A tryptophan on one of the target's strands sits among hydrophobic side chains, offering a binder both a broad ring to lean against and an NH to hydrogen-bond with. The target is a DUF3303 family protein from a Mycobacterium species, and the sequence used here may be just one domain of it.

Target: MKYVLEWRIRPGIGGQQAEADTQRAVELYSKWQPKVSILQFVGRIDAEGGFMVCEADNPADILEGTAKLANYVQYTCHPVVDVADWVQAGQEGIDFRKGIG

Starting design: SKKWEDMTKEEKLELLEKLMKLIQDKIKEVEEDPDYPSDNAKMYAIMALSILLQVVMRAYREVAAQ

Here is the predicted structure of the unmutated complex.
């Protein structure tokens, strides 16, 4: 199933971490093996957040990833479909209503 | 090591610049790593490091505006 994750940098997060703490975070994130497939990610032009398009068979696998970054960002998760599927569902709804009316 | 609240503005900016460079260098290292486990894992690492970079960049802007 496809999802769009929006992240936003939490208020009050600053440069409070020591250099060694940030260096350790860098190492951990660079070795992480995710359970979701990333199709695309983009950052907002103001650098205050961004969006990731991903696929996961189990929504718990999304939580596994978001929990690792929750101290830095707040997430909103949107289940989505490709536009072609959305258009097809809309047409089927039109056809159904014509059949009953 | 010196606490964040005891640092001068100039010391904070210097630290944050160093942290931004550290993250940027790691992103490049990940991008160029031929032994990375998969393309998907590479993309995820770059995304996570990019989020960390956004955090540090926001902190830099806030300190610079003081």
């Amino acid at each position: 199933m496809k999802y769009v994750l929006e992240w936003r940098i939490r208020p009050g997060i600053g440069g409070q971490q020591a250099e060694a703490d940030t260096q350790r975070a860098v190492e951990l994130y660079s070795k992480w093996q995710p359970k979701v497939s990333i199709l695309q990610f983009v950052g907002r032009i103001d650098a205050e957040g961004g969006f990731m398009v991903c696929e996961a068979d189990n929504p718990a696998d999304i939580l596994e990833g978001t929990a690792k970054l929750a101290n830095y960002v707040q997430y909103t998760c949107h289940p989505v479909v490709d536009v072609a599927d959305w258009v097809q569902a809309g047409q089927e709804g039109i056809d159904f209503r014509k059949g009953i009316g | 090591s010196k606490k964040w609240e005891d640092m001068t503005k100039e010391e904070k900016l210097e630290l944050l610049e160093k942290l931004m460079k550290l993250i940027q260098d790691k992103i490049k290292e990940v991008e160029e790593d031929p032994d990375y486990p998969s393309d998907n894992a590479k993309m995820y690492a770059i995304m996570a490091l990019s989020i960390l970079l956004q955090v540090v960049m926001r902190a830099y802007r806030e300190v610079a505006a003081q």

The binder is a 66-residue minibinder with two main helices. The second runs across the target's strands and neighboring helices, past that tryptophan, W7, while the first lies along the target helix bearing E19 and T22. All structures and effects on binding here come from computation, not experiment. Each variant makes its replacements in the best design so far, initially the starting one.

The first variant is M47R. The binder's M47, in the second helix, rests against target F41 and M52. With arginine there, it is likely a far poorer binder than the starting design. The model finds no convincing way to dock it, probably because a positive charge is costly to bury among these greasy side chains.

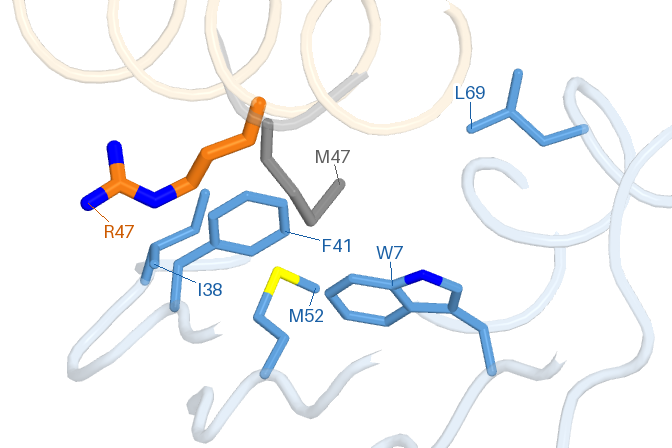
M47R near target W7, I38, F41, M52 and L69, with the old side chain gray, the new one orange and the target's residues blue. Each close-up shows one of several predicted models, with close polar atoms joined by dashes; the description keeps to bonds found in a majority of the models.

Next come V30A, A45V and I51K. The binder's V30, in the first helix, grazes target S30. In the second helix, A45 sits against that same serine and I51 against W7. The complex is likely much looser than with the starting design, and its arrangement is uncertain. A charged lysine beside the tryptophan is a natural suspect, though crowding by the new valine could also contribute.

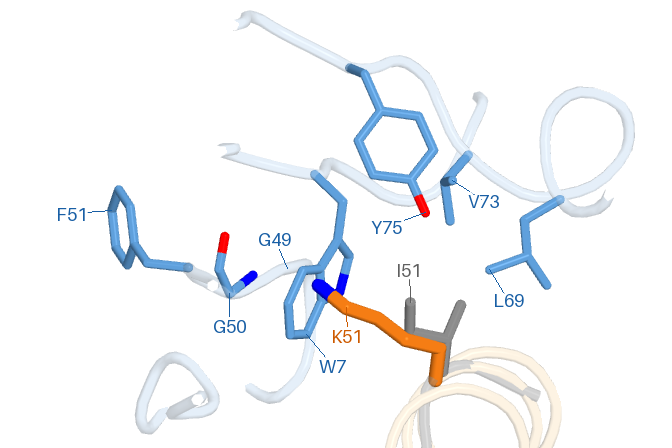
I51K, with the variant laid onto the earlier design's pose, near target W7, L69, V73 and Y75.

Another variant pairs L19S with N40F. The binder's L19 touches target E19 and T22, while N40, early in the second helix, hydrogen-bonds to the backbone of target V36 and I38 and touches S37. Carrying both replacements, the binder forms a weaker predicted interaction. The serine keeps only T22 and the phenylalanine only S37. A phenyl ring cannot replace the amide's hydrogen bonds, but the lost leucine packing may matter too.

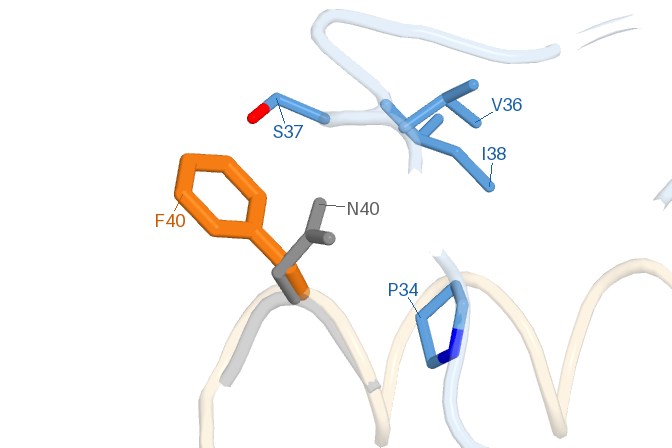
N40F beside target P34, V36, S37 and I38.

M43L changes a second-helix methionine that leans on target I38. The result is likely on par with the starting design, and is not carried forward. Leucine keeps I38 and also reaches target F41, suggesting that either medium-sized hydrophobic side chain serves here.

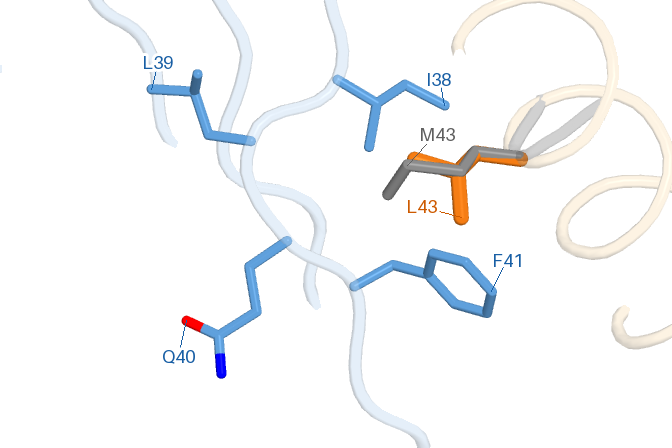
M43L beside target I38, L39, Q40 and F41.

M47Y and Q54L arrive together. The binder's M47 touches target F41 and M52. Q54, two turns along, hydrogen-bonds to target W7 and the backbone of G49, and touches I9 and A47. The complex is likely tighter, and this becomes the best design so far.

Y47 keeps the methionine's partners, adds target W7, I38 and L69, and hydrogen-bonds to Y75. L54 retains contact with W7 and I9 but gives up its hydrogen bonds, and nearby the binder's R58 loses a hydrogen bond and R61 a salt bridge. The better-filled pocket at 47 plausibly outweighs these losses, although this variant cannot separate the two replacements.

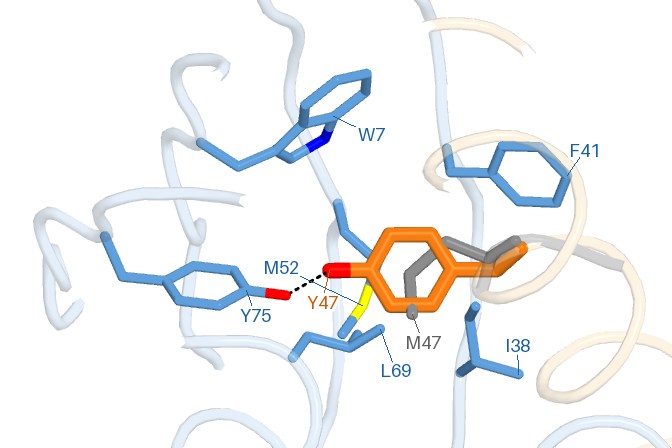
M47Y among target W7, I38, F41, M52, L69 and Y75.

On that design, I23L changes a first-helix residue touching target T22, and Y47W changes the tyrosine bonded to target Y75. The interaction is predicted to be much weaker. L23 still meets T22, whereas W47 touches only F41, M52 and Y75 and makes no hydrogen bond. Those losses point toward position 47.

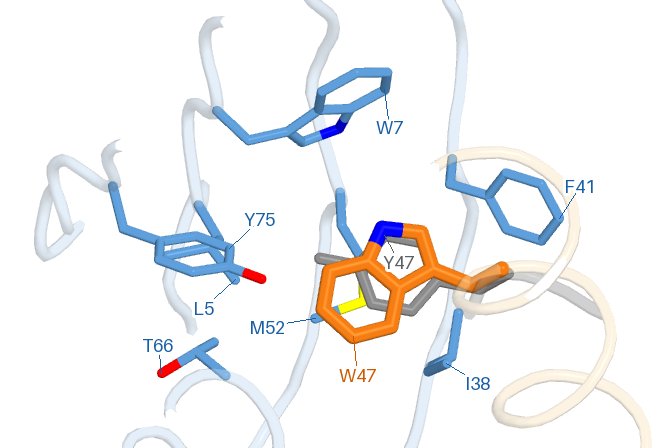
Y47W near target W7, I38, F41, M52 and Y75.

The next variant combines I23M and L49T. The binder's I23 touches target T22, and L49, in the second helix, lies against the target helix around V26 and Y29. This is likely a poorer binder than the best design so far. M23 preserves its contact, but T49 only brushes V26. A short, polar threonine probably covers this hydrophobic patch less well than leucine.

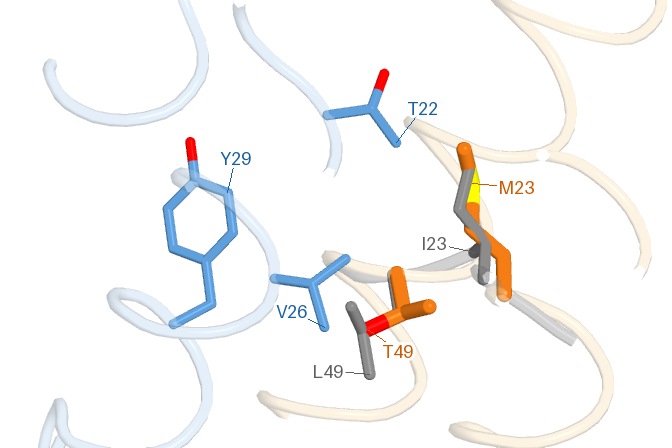
I23M and L49T beside target T22, V26 and Y29.

Y36Q and L54Y act at distant parts of the interface. The binder's Y36, in the loop between its helices, hydrogen-bonds to the backbone of target S30, while L54 touches target W7 and I9. The modelled complex is far looser. Q36 finds no lasting partner. Y54 keeps the leucine's contacts, but the binder's Y47 loses touch with W7. Either the missing loop contact or extra bulk beside the tryptophan could be responsible.

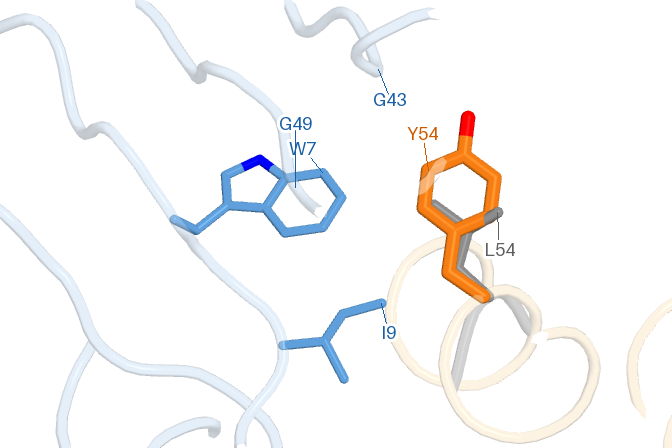
L54Y beside target W7, I9, G43 and G49.

Now consider L22V, Y44R and S50L. The binder's L22, in the first helix, touches target Q23. In the second, Y44 nestles among target W32, P34, V36, I38 and M52, and S50 skims F41. With all three replacements, the expected interaction is much weaker, and no reliable bound structure emerges. Putting a charge in the tyrosine's hydrophobic niche seems the likeliest cause, though it is never tested alone.

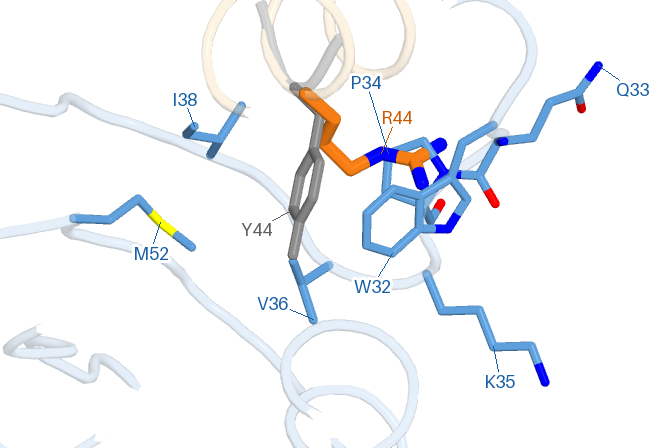
Y44R, with the variant laid onto the earlier design's pose, near target W32, P34, V36, I38 and M52.

L22A, N40I and I46W follow. The binder's L22 meets target Q23, N40 bonds to the backbone of target V36 and I38, and I46, in the second helix, has only glancing contact with F41. The variant is likely a far poorer binder, and the model cannot place it with confidence. Like phenylalanine earlier, isoleucine at 40 has no side-chain group for hydrogen bonding. Shrinking 22 and enlarging 46 may add to the damage.

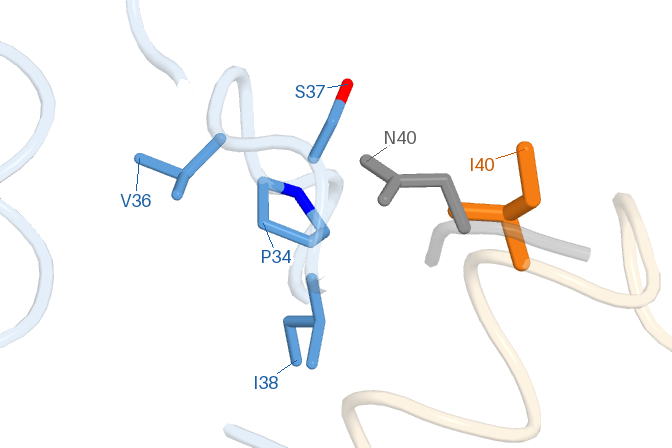
N40I beside target P34, V36, S37 and I38.

Y47W is then made alone, replacing the tyrosine that spans target W7, I38, F41, M52 and L69 and bonds to Y75. The complex is likely much looser than with the best design so far. Tryptophan loses W7, I38 and the hydrogen bond, though it still touches Y75. This replacement is therefore enough for a large predicted loss. The pocket appears to care about shape and the placement of a polar group, beyond simply wanting an aromatic ring.

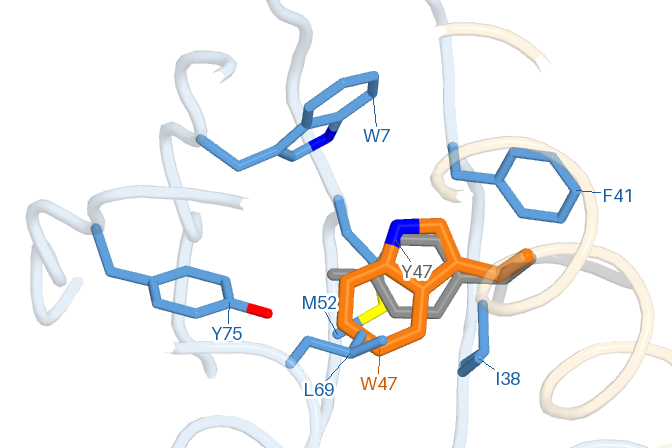
Y47W among target W7, I38, F41, M52, L69 and Y75.

L15Y comes with Y47M. The binder's L15, in the first helix, touches target E19, and Y47 occupies the pocket by target Y75. Carrying these replacements, the binder forms a weaker predicted interaction. Y15 gains a hydrogen bond to E19, but the restored methionine reaches only F41 and M52. This supports the idea that tyrosine at 47 drove the earlier improvement, since L54 is still present.

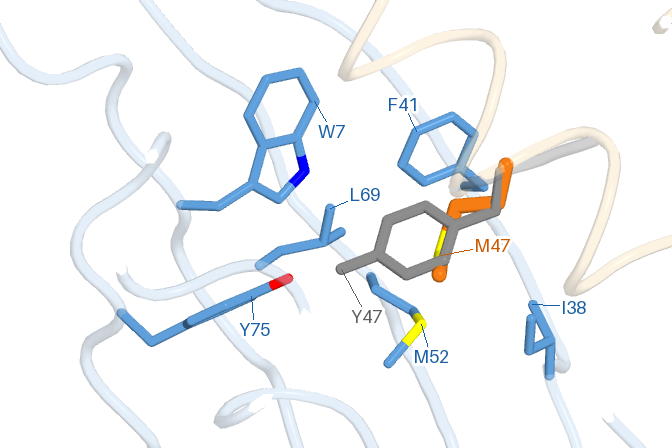
Y47M among target W7, I38, F41, M52, L69 and Y75.

Y36F removes just the hydroxyl from the binder's loop tyrosine, which hydrogen-bonds to the backbone of target S30. The variant is likely a better binder, and becomes the best design so far. F36 lies against target Y29 and S30, and contacts along the binder's first helix also shift. Settling the ring against the target helix seems to be worth more than the hydrogen bond.

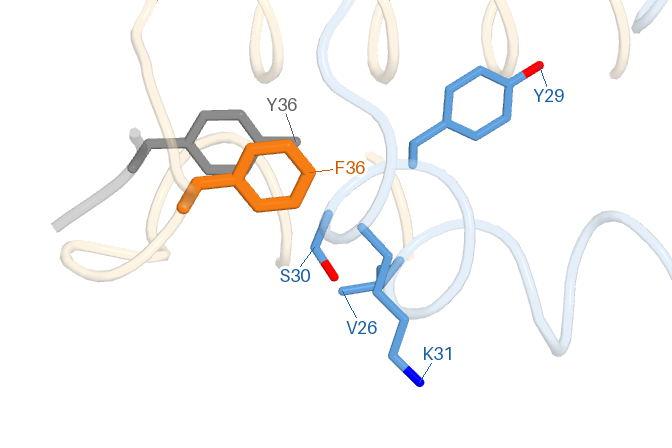
Y36F beside target V26, Y29, S30 and K31.

With F36 in place, Y47W is tried again. In this model the binder's Y47 touches target I38, F41 and M52 and bonds to Y75. The complex is predicted to be much looser. W47 keeps those neighbors and even adds L69, yet lacks the hydrogen bond. That bond disappears in every tryptophan variant, making it a more consistent explanation than lost packing.

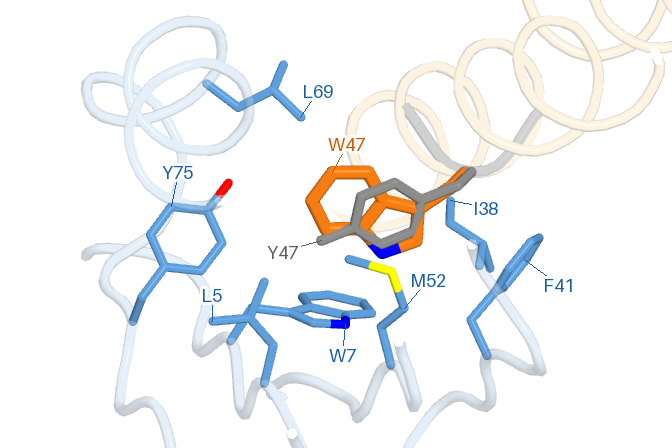
Y47W near target L5, W7, I38, F41, M52, L69 and Y75.

Another variant brings L19M, F36K and R61Q. The binder's L19 touches target A18 and E19, F36 lies on Y29 and S30, and R61, late in the second helix, brushes target D46, A47 and E48. The computed interaction is weaker than that of the best design so far. M19 adds T22, Q61 has no persistent contact, and K36 trades ring packing for a hydrogen bond to the S30 backbone. This fits a preference for a ring at 36, though losing the arginine near acidic residues may also count.

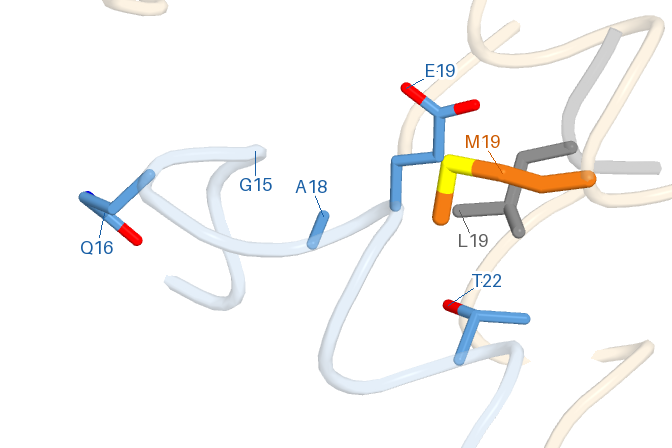
L19M beside target G15, Q16, A18, E19 and T22.

K26H, L52E and R58T span both helices. The binder's K26 touches target Q23, and L52 touches D21 and Y72. R58 lies along target I9, bonds to the backbone of I9 and R10, and forms a salt bridge with E48. This is likely a far poorer binder, with no trustworthy docked model. Glutamate at 52 would put a negative charge near target D21, and threonine lacks the arginine's reach and charge. Either could be costly.

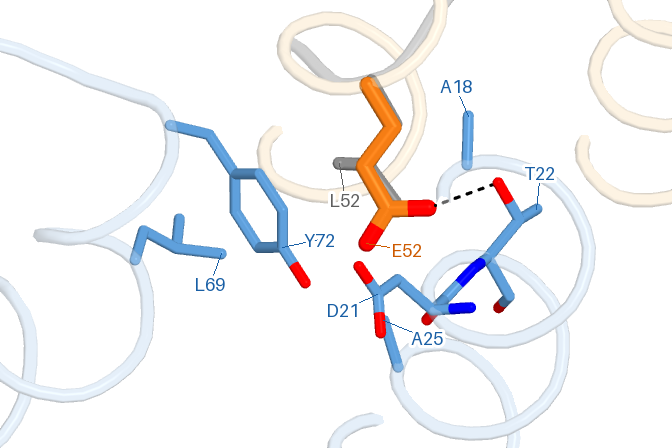
L52E near target A18, D21, T22, L69 and Y72.

L15Y, L52Y and L54Q are made together. In the best design so far, the binder's L15 touches target Q16, L52 touches D21 and Y72, and L54 touches W7. The complex is likely tighter, and all three replacements are carried forward.

Y15 hydrogen-bonds to target E19. Y52 keeps the leucine's partners and extends to A18, T22 and L69. Q54, the original residue, recovers its hydrogen bonds to W7 and the G49 backbone, and the binder's R61 again pairs with target E48. Fuller packing and restored polar contacts probably combine, but no single replacement can claim the gain.

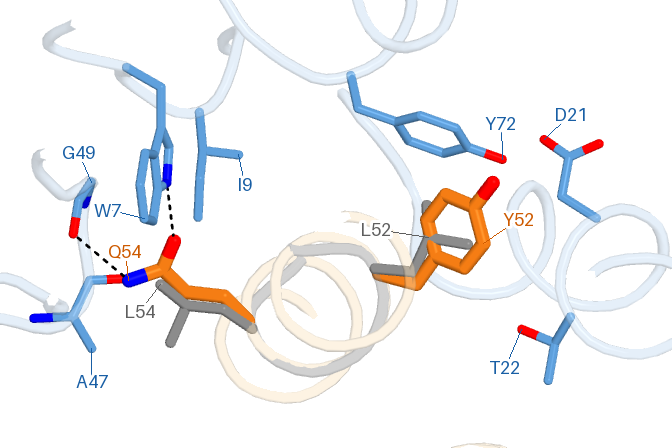
L52Y and L54Q near target W7, I9, D21, T22, G49 and Y72.

P37Y is paired with A59E. The binder's loop residue P37 touches target S30, while A59, late in the second helix, sits lightly against target G14 and G15. The predicted interaction is weaker. Y37 contacts target Q33 instead, and E59 touches G14 and bonds to the G15 backbone, while the binder's L16 and V56 lose G15. The glutamate may crowd this glycine-rich stretch, or the loop may miss its rigid proline. The contacts do not settle which.

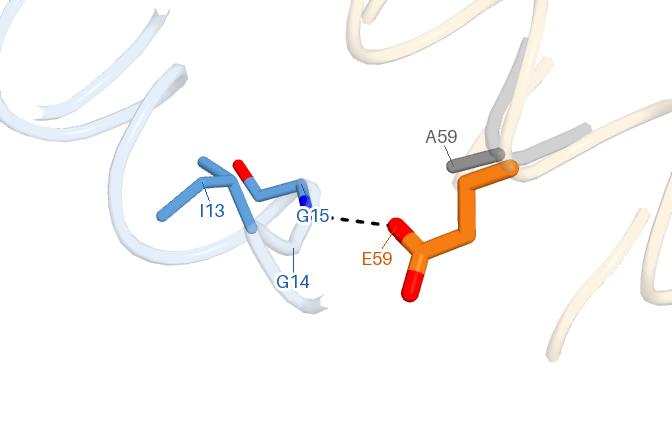
A59E beside target I13, G14 and G15.

The best design overall differs from the start by L15Y, Y36F, M47Y and L52Y. It is predicted to bind far better, with a confidently modelled interface.

Final design: SKKWEDMTKEEKLEYLEKLMKLIQDKIKEVEEDPDFPSDNAKMYAIYALSIYLQVVMRAYREVAAQ

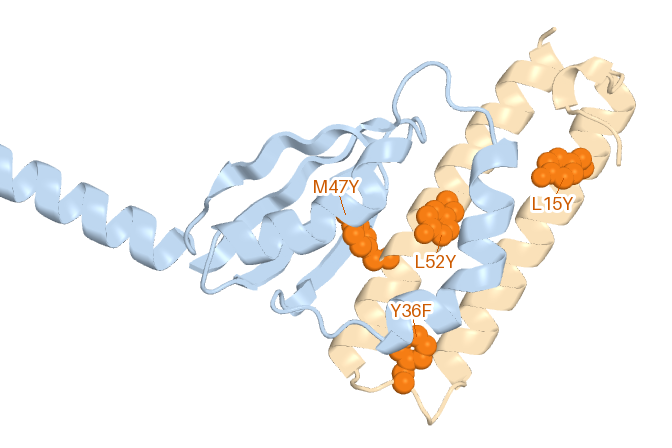
The final complex, with the target pale blue, the binder pale orange and the side chains that differ from the start shown as orange spheres.

For this target, the predictions favor a binder helix with well-fitted aromatic side chains on its contact face. The clearest preference is tyrosine at binder position 47, filling the pocket of target W7, I38, F41, M52 and L69 and hydrogen-bonding to Y75. In the loop, phenylalanine at 36 is favored over tyrosine against target Y29 and S30, and at 43 either methionine or leucine serves.

Evidence from combined replacements also favors tyrosine at binder positions 44 and 52, and hydrophobic side chains at 49 and 51. Around that core, the best model uses polar groups with specific partners: N40 with the target backbone near V36, Q54 with W7 and G49, Y15 with E19, and R58 and R61 with E48. The predictions argue most directly against arginine or tryptophan at 47. More tentatively, they warn against charges at 44, 51 and 52, glutamine or lysine in place of the ring at 36, and hydrophobic replacements for the asparagine at 40.